The target was a CMP/dCMP-type deaminase domain-containing protein from candidate-phyla bacteria. Its site combined helices and loops, with aromatic side chains set among charged ones.

Target sequence: MNEIKYPYIPEGRNMLYVPANNPFMIEAILVRNTESTDKNHSTGAVVVKGGVIIGRAANHAGFKHPKFIALHARGWCIRRKLKVKSGTKYWLCPGCSTHVDHAESGAVRDAISKAGTEAVIGADLYLYGHWWCCKPCWDAMIEAGIRDVYLLEKSWELFNSELNHEIKKRGKPKN

The starting design, a 64-residue, two-helix minibinder: GLSRAERRRKEEEEIRPDFEARIERTNEHDEKHDKGLSEEEKEEKRRDRAKTFEKAIKEIMAQD

Structure prediction before any mutation:
Amino acid sequence: MNEIKYPYIPEGRNMLYVPANNPFMIEAILVRNTESTDKNHSTGAVVVKGGVIIGRAANHAGFKHPKFIALHARGWCIRRKLKVKSGTKYWLCPGCSTHVDHAESGAVRDAISKAGTEAVIGADLYLYGHWWCCKPCWDAMIEAGIRDVYLLEKSWELFNSELNHEIKKRGKPKN
Amino acid sequence: GLSRAERRRKEEEEIRPDFEARIERTNEHDEKHDKGLSEEEKEEKRRDRAKTFEKAIKEIMAQD
């Protein structure tokens, strides 16, 4: 079985998985569906301690100003205009979320706000809509004391369109 | 209505705070979590973000 190669994973951490009928994953999906303002890359997350959801958030589009919405709608990209390296400087993008607008960071902030910092220590986070977490979000989760991060089973296949496309063309690569 | 210059100035006044806040949050995160950078490297990153931001705001404001 091939190990999944994530764009980022902290030393000593793993991505864990739950099935679609897991009650906390169901809630993460609901949060994403009802609260996300990023129509292209919607995500949702919940923070759980002692079997209780103590925080929740969806990701949000970065800027809400009408000019940014219009530019994004017609395909204009400031990162491309400035010729920045692909995959960098997302804080430039008028319509893109930054890490502070991501579901992971938002759910941790929500949990701290509602239940306090002590309650978040040792809590688990469930994330739907993505297959990896960026370094800034991992930093926020680790600093807050999040124990484990759970994704939906097959998230790597569902939300990594390049690899999912290759797998479907060739069948399962596990030979 | 508003001249092109007046429209650009108004839009910049509405937009610039968002970019400044994004840069501030990014700088704050790096300073808190990036233990491997020297002070010189941190300052270089801050300068690069500020320079890139000014280029970006200029290009964005040029769009109608």

Binder helix 1 ran past target F63, F68 and W91 toward E143, while helix 2 returned across target L92, I78 and W76. Nothing here was measured; every structure and outcome is a computed prediction.

Round 1 introduced I15L, K32Q and H33F, and computed binding went up, making this the running best. Binder L15 kept target H65 and F68 but left K67. Q32 traded a salt bridge with target E143 for hydrogen bonds to S113 and the R109 backbone. Where histidine had met target D139, F33 lay against I112, A140 and E143, plausibly burying more nonpolar surface, though no mutation was isolated.

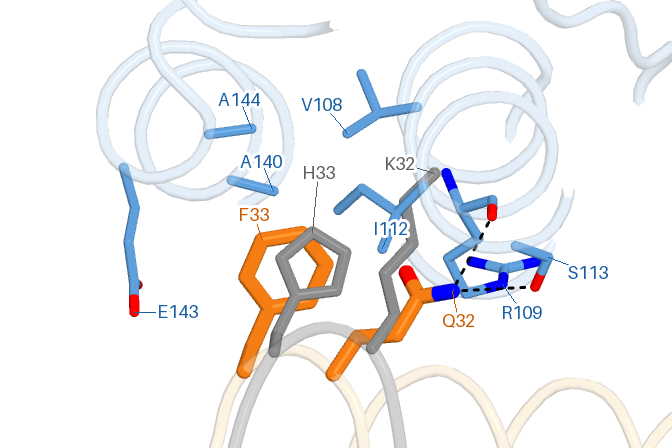
H33F and K32Q near target R109, I112, S113 and E143, with old side chains gray, new ones orange and target residues blue. Only one of the repeated predictions is pictured each time, with dashes for its possible hydrogen bonds; the text counts only contacts that most of the models share.

In round 2, F19R, F53M and E59I ranked far worse. Binder F19 had nestled among target F63, F68, L92 and P94, whereas arginine only grazed F63. Placing a charge in that hydrophobic patch probably outweighed the contacts added by binder M53 and I59.

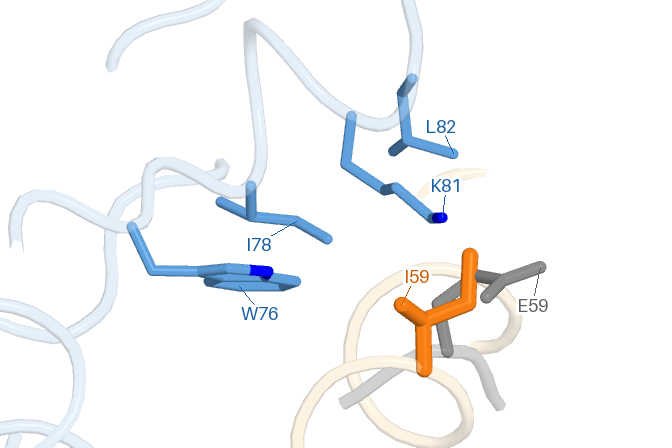
E59I beside target W76, I78, K81 and L82.

Round 3 tried R22V alone, and computed binding held steady. Valine gave up arginine's hydrogen bonds to the target backbone and its salt bridge with D101, but still touched F63 and W91. Those polar bonds may have barely repaid the cost of shedding water.

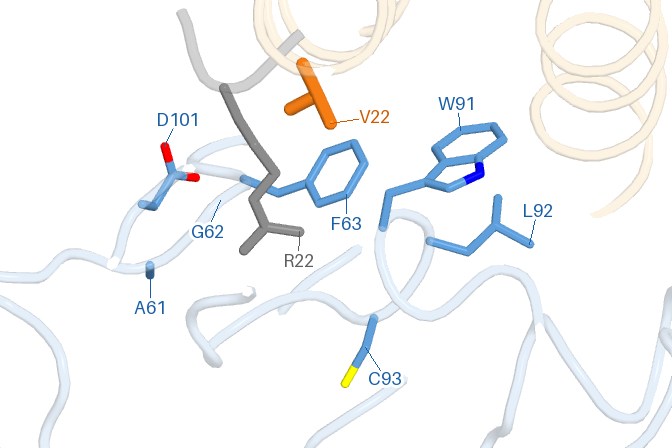
R22V with target G62, F63, W91 and D101.

L15F, T26S and R49P, in round 4, were strongly disfavored by the calculation, and the binder could not be placed reliably. Binder R49 had rested on target W91; proline there may have disrupted helix 2, since it cannot donate a backbone hydrogen bond.

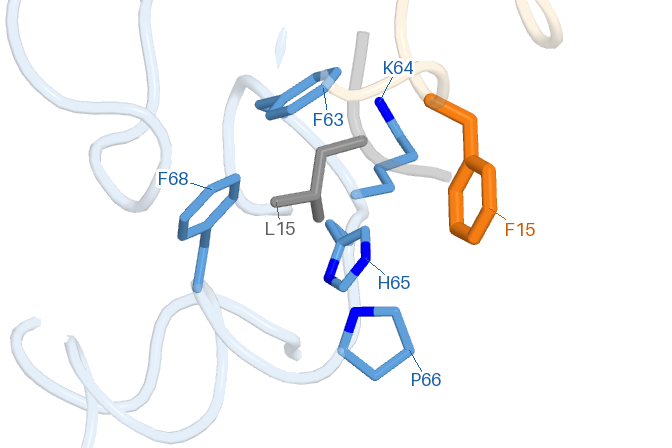
L15F near target F63, H65 and F68.

Round 5 combined E11I, K55I and E59I and ranked about the same. Binder I11 lost the salt bridge to target K67, I55 drew back from target L82, and I59 exchanged target K81 for W76 and I78. The extra hydrophobicity brought no net benefit.

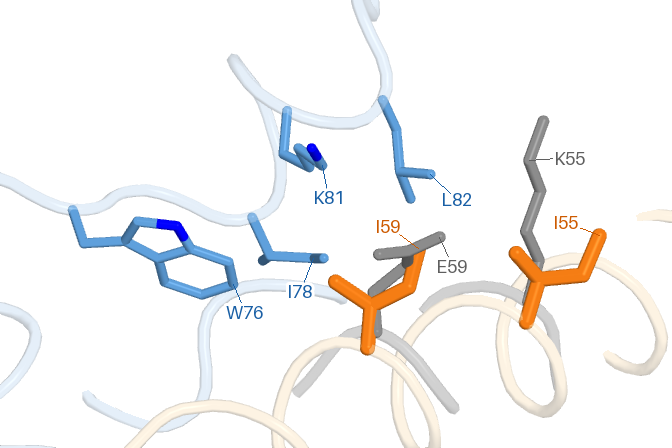
E59I and K55I facing target W76, I78, K81 and L82.

With T26L, E28Q and Q63E, round 6 also matched the running best. Binder L26 reached target W91 and V100 more fully, Q28 hydrogen-bonded to target S113, and E63 added bonds to target W76 and K81. Binder H29 lost target R109, perhaps offsetting these gains.

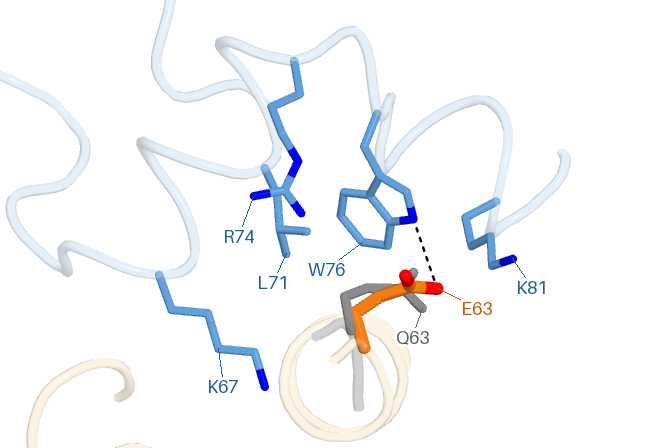
Q63E among target K67, L71, W76 and K81.

Round 7 brought R49Y, T52Y and I60Q, which underperformed badly in silico. The binder shifted: Y49 moved from target W91 to L92, and Y52 left both for target F63, W76 and I78. Q60 kept target K67 but lost isoleucine's contacts with F68, W76 and I78. Either the added bulk or the lost hydrophobic contact could have been responsible.

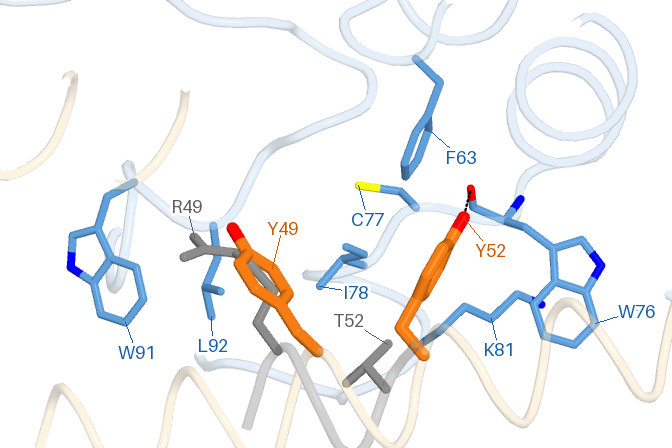
T52Y and R49Y with target F63, W76, I78, W91 and L92.

After F33Y, D48A and Q63I in round 8, computed binding went down sharply. No dependable arrangement emerged, so the cause was unclear. Alanine could not keep binder D48's salt bridge to target K89, and tyrosine's hydroxyl may have been awkward near target I112 and A140.

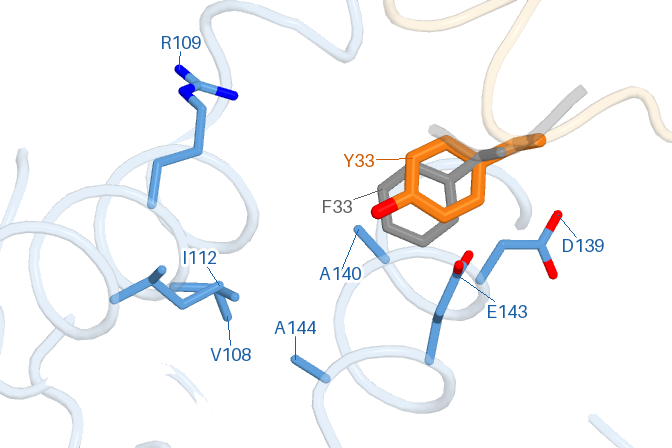
F33Y near target I112, A140 and E143.

The single mutation of round 9, R25Q, ranked worse. Binder R25 had touched target H60 and paired with D101, whereas glutamine met only V100. Binder H29 and Q32 also lost packing against target R109. The positive charge thus seemed useful, despite lying near that target arginine.

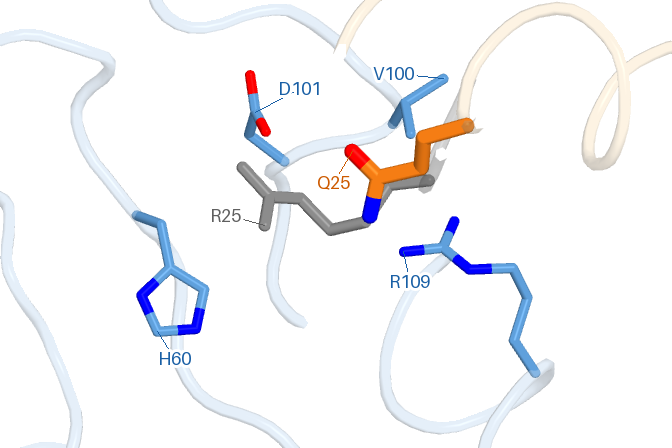
R25Q beside target H60, V100, D101 and R109.

Round 10 made F19I, I23V and D48E, and the calculation heavily disfavored them, leaving the binder's placement uncertain. Each preserved broad chemical character, but a smaller, branched isoleucine probably could not replace the binder's ring against target F63 and F68. Valine may also have shortened the reach to target W91.

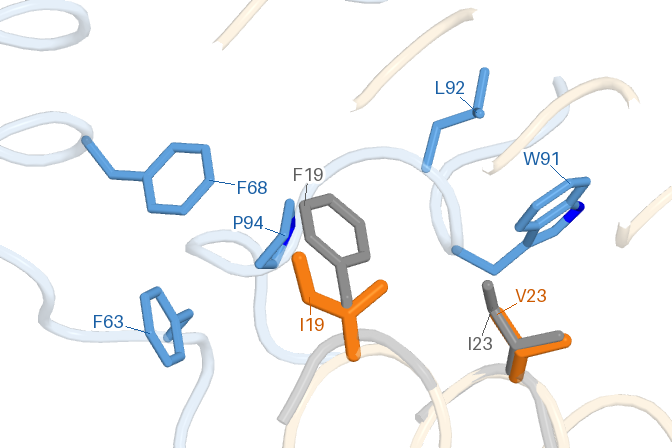
F19I and I23V with target F63, F68, W91 and L92.

F19L, Q63M and D64Q underperformed in silico in round 11. Binder L19 touched target F63 and W91 but lost F68, L92 and P94. M63 preserved glutamine's contacts, while Q64 lost a backbone hydrogen bond to target R74, so positions 19 and 64 were the likelier causes.

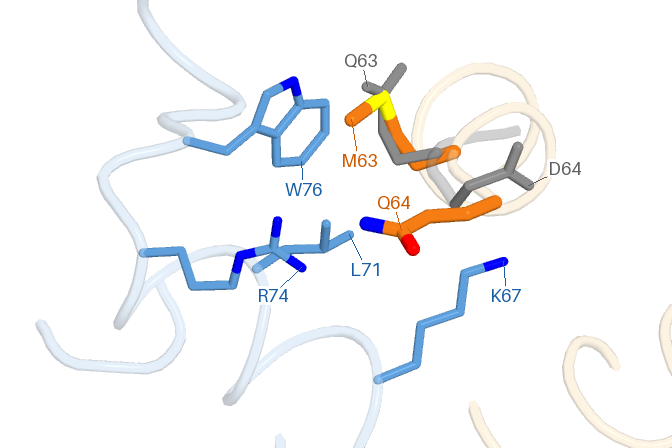
Q63M and D64Q near target K67, L71, R74 and W76.

Round 12 tested L15R, and computed binding went down steeply. Leucine had lain against target H65 and F68; with arginine, no credible complex was predicted. This spot likely could not accommodate a charge, especially a positive one near target K67.

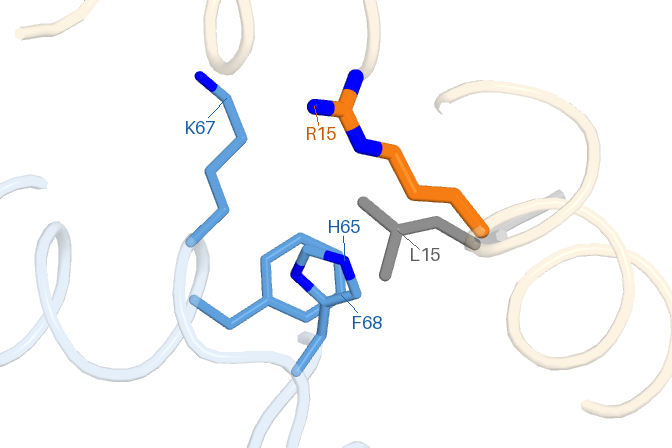
L15R beside target H65, K67 and F68.

Q32H, in round 13, left the ranking essentially unchanged. Histidine lost the hydrogen bond to the target R109 backbone but kept the one to S113, along with packing against R109 and I112, which apparently sufficed.

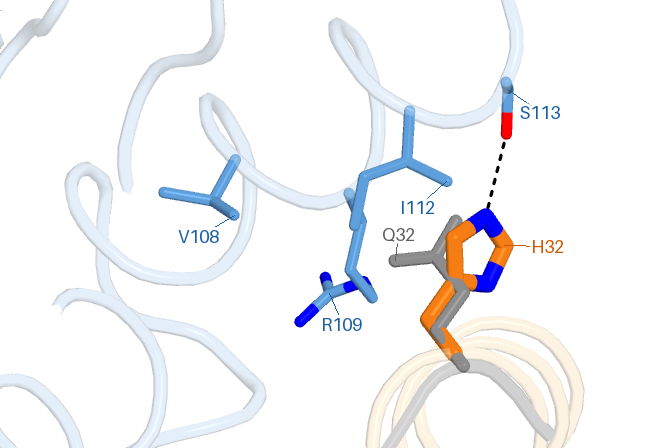
Q32H with target R109, I112 and S113.

In round 14, F19L, I23P and F33Y ranked far worse. The binder changed position, L19 retained only target F63, and neither P23 nor Y33 held a consistent contact. Proline may have distorted helix 1, although both accompanying mutations had already appeared in disfavored variants.

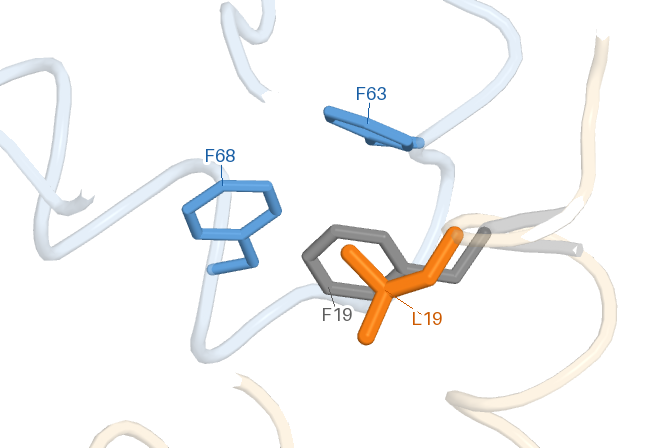
F19L near target F63 and F68.

Round 15 combined D18W, H29K and Q63W, which greatly underperformed in silico. The modelled complex was too uncertain to show why. Lysine may have been repelled by target R109, binder H29's hydrogen-bond partner, or the tryptophans may have crowded the interface.

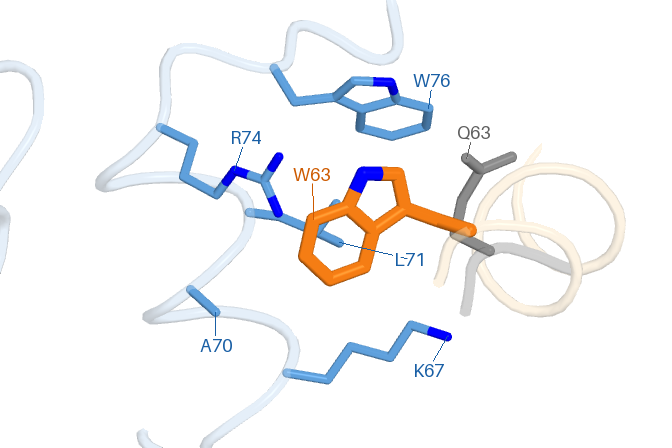
Q63W among target K67, L71, R74 and W76.

For Q32M in round 16, computed binding stayed level. Methionine still lay against target R109 and I112 without either of glutamine's hydrogen bonds, suggesting that these were dispensable. A new salt bridge from binder E28 to target R109 may have compensated.

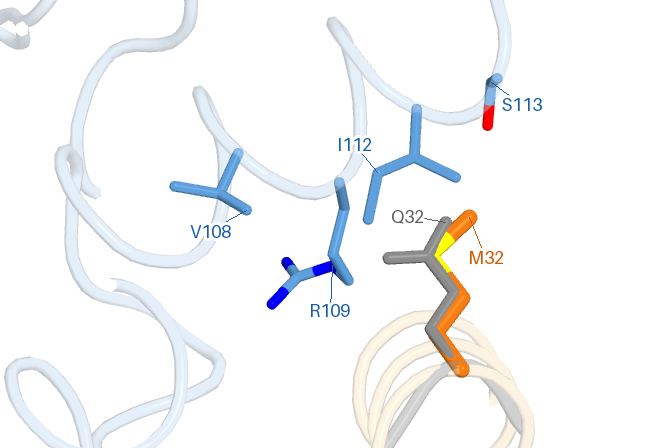
Q32M beside target R109, I112 and S113.

Round 17 tried F53M alone; it was favored by the calculation and became the running best. Phenylalanine had rested on target W91, which methionine only brushed, so the local contacts did not explain the gain. Binder D18 newly engaged target K64, perhaps reflecting a subtle resettling. The result also strengthened the case against F19R in round 2.

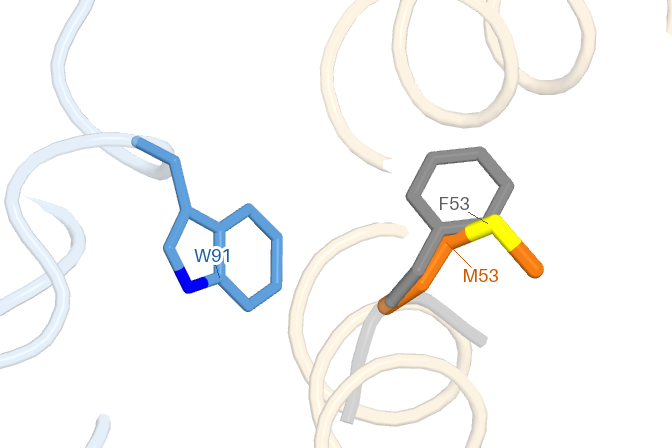
F53M next to target W91.

Round 18 added E11I, L15F and K35R to that design, and it ranked worse. Binder I11 lost glutamate's links to target H65 and K67, F15 additionally reached target F63, and R35 kept the salt bridge to target E143. Binder D18 also let go of target K64. Since E11I had been tolerated in round 5's combination, the larger ring at 15 was a plausible but unproven cause.

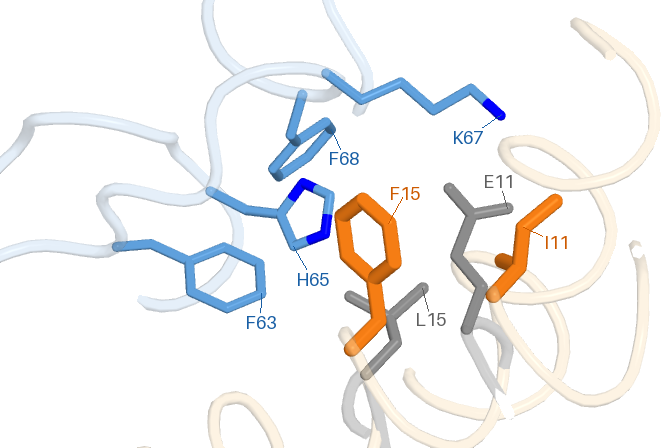
L15F and E11I with target F63, H65, K67 and F68.

The overall best was the round 17 design, carrying I15L, K32Q, H33F and F53M. It ranked far better than the start, with a confidently predicted interface.

Its sequence: GLSRAERRRKEEEELRPDFEARIERTNEHDEQFDKGLSEEEKEEKRRDRAKTMEKAIKEIMAQD

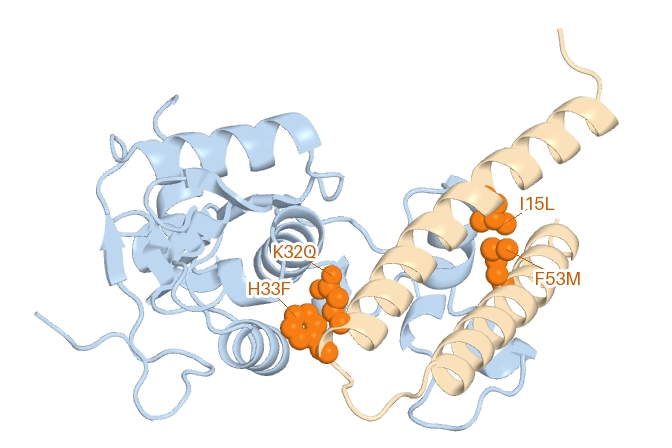
The final complex, with the target pale blue, the binder pale orange and side chains differing from the start as orange spheres.

The predictions favored a binder with well-fitted nonpolar side chains: leucine at 15 against target H65 and F68, and probably phenylalanine at 19 against target F63, F68 and W91. Phenylalanine at 33, by target I112 and A140, and isoleucine at 60, by target F68 and W76, also appeared useful, though they were changed only in combinations. Arginine was preferred to glutamine at binder position 25, opposite target D101, and methionine to phenylalanine at binder position 53.

Binder positions 22 and 32 tolerated replacements that preserved their packing, even at the expense of hydrogen bonds. The calculation argued most directly against arginine at 15. Less directly, it warned against charged or smaller residues at 19, prolines within either helix, and tyrosines at 33, 49 or 52.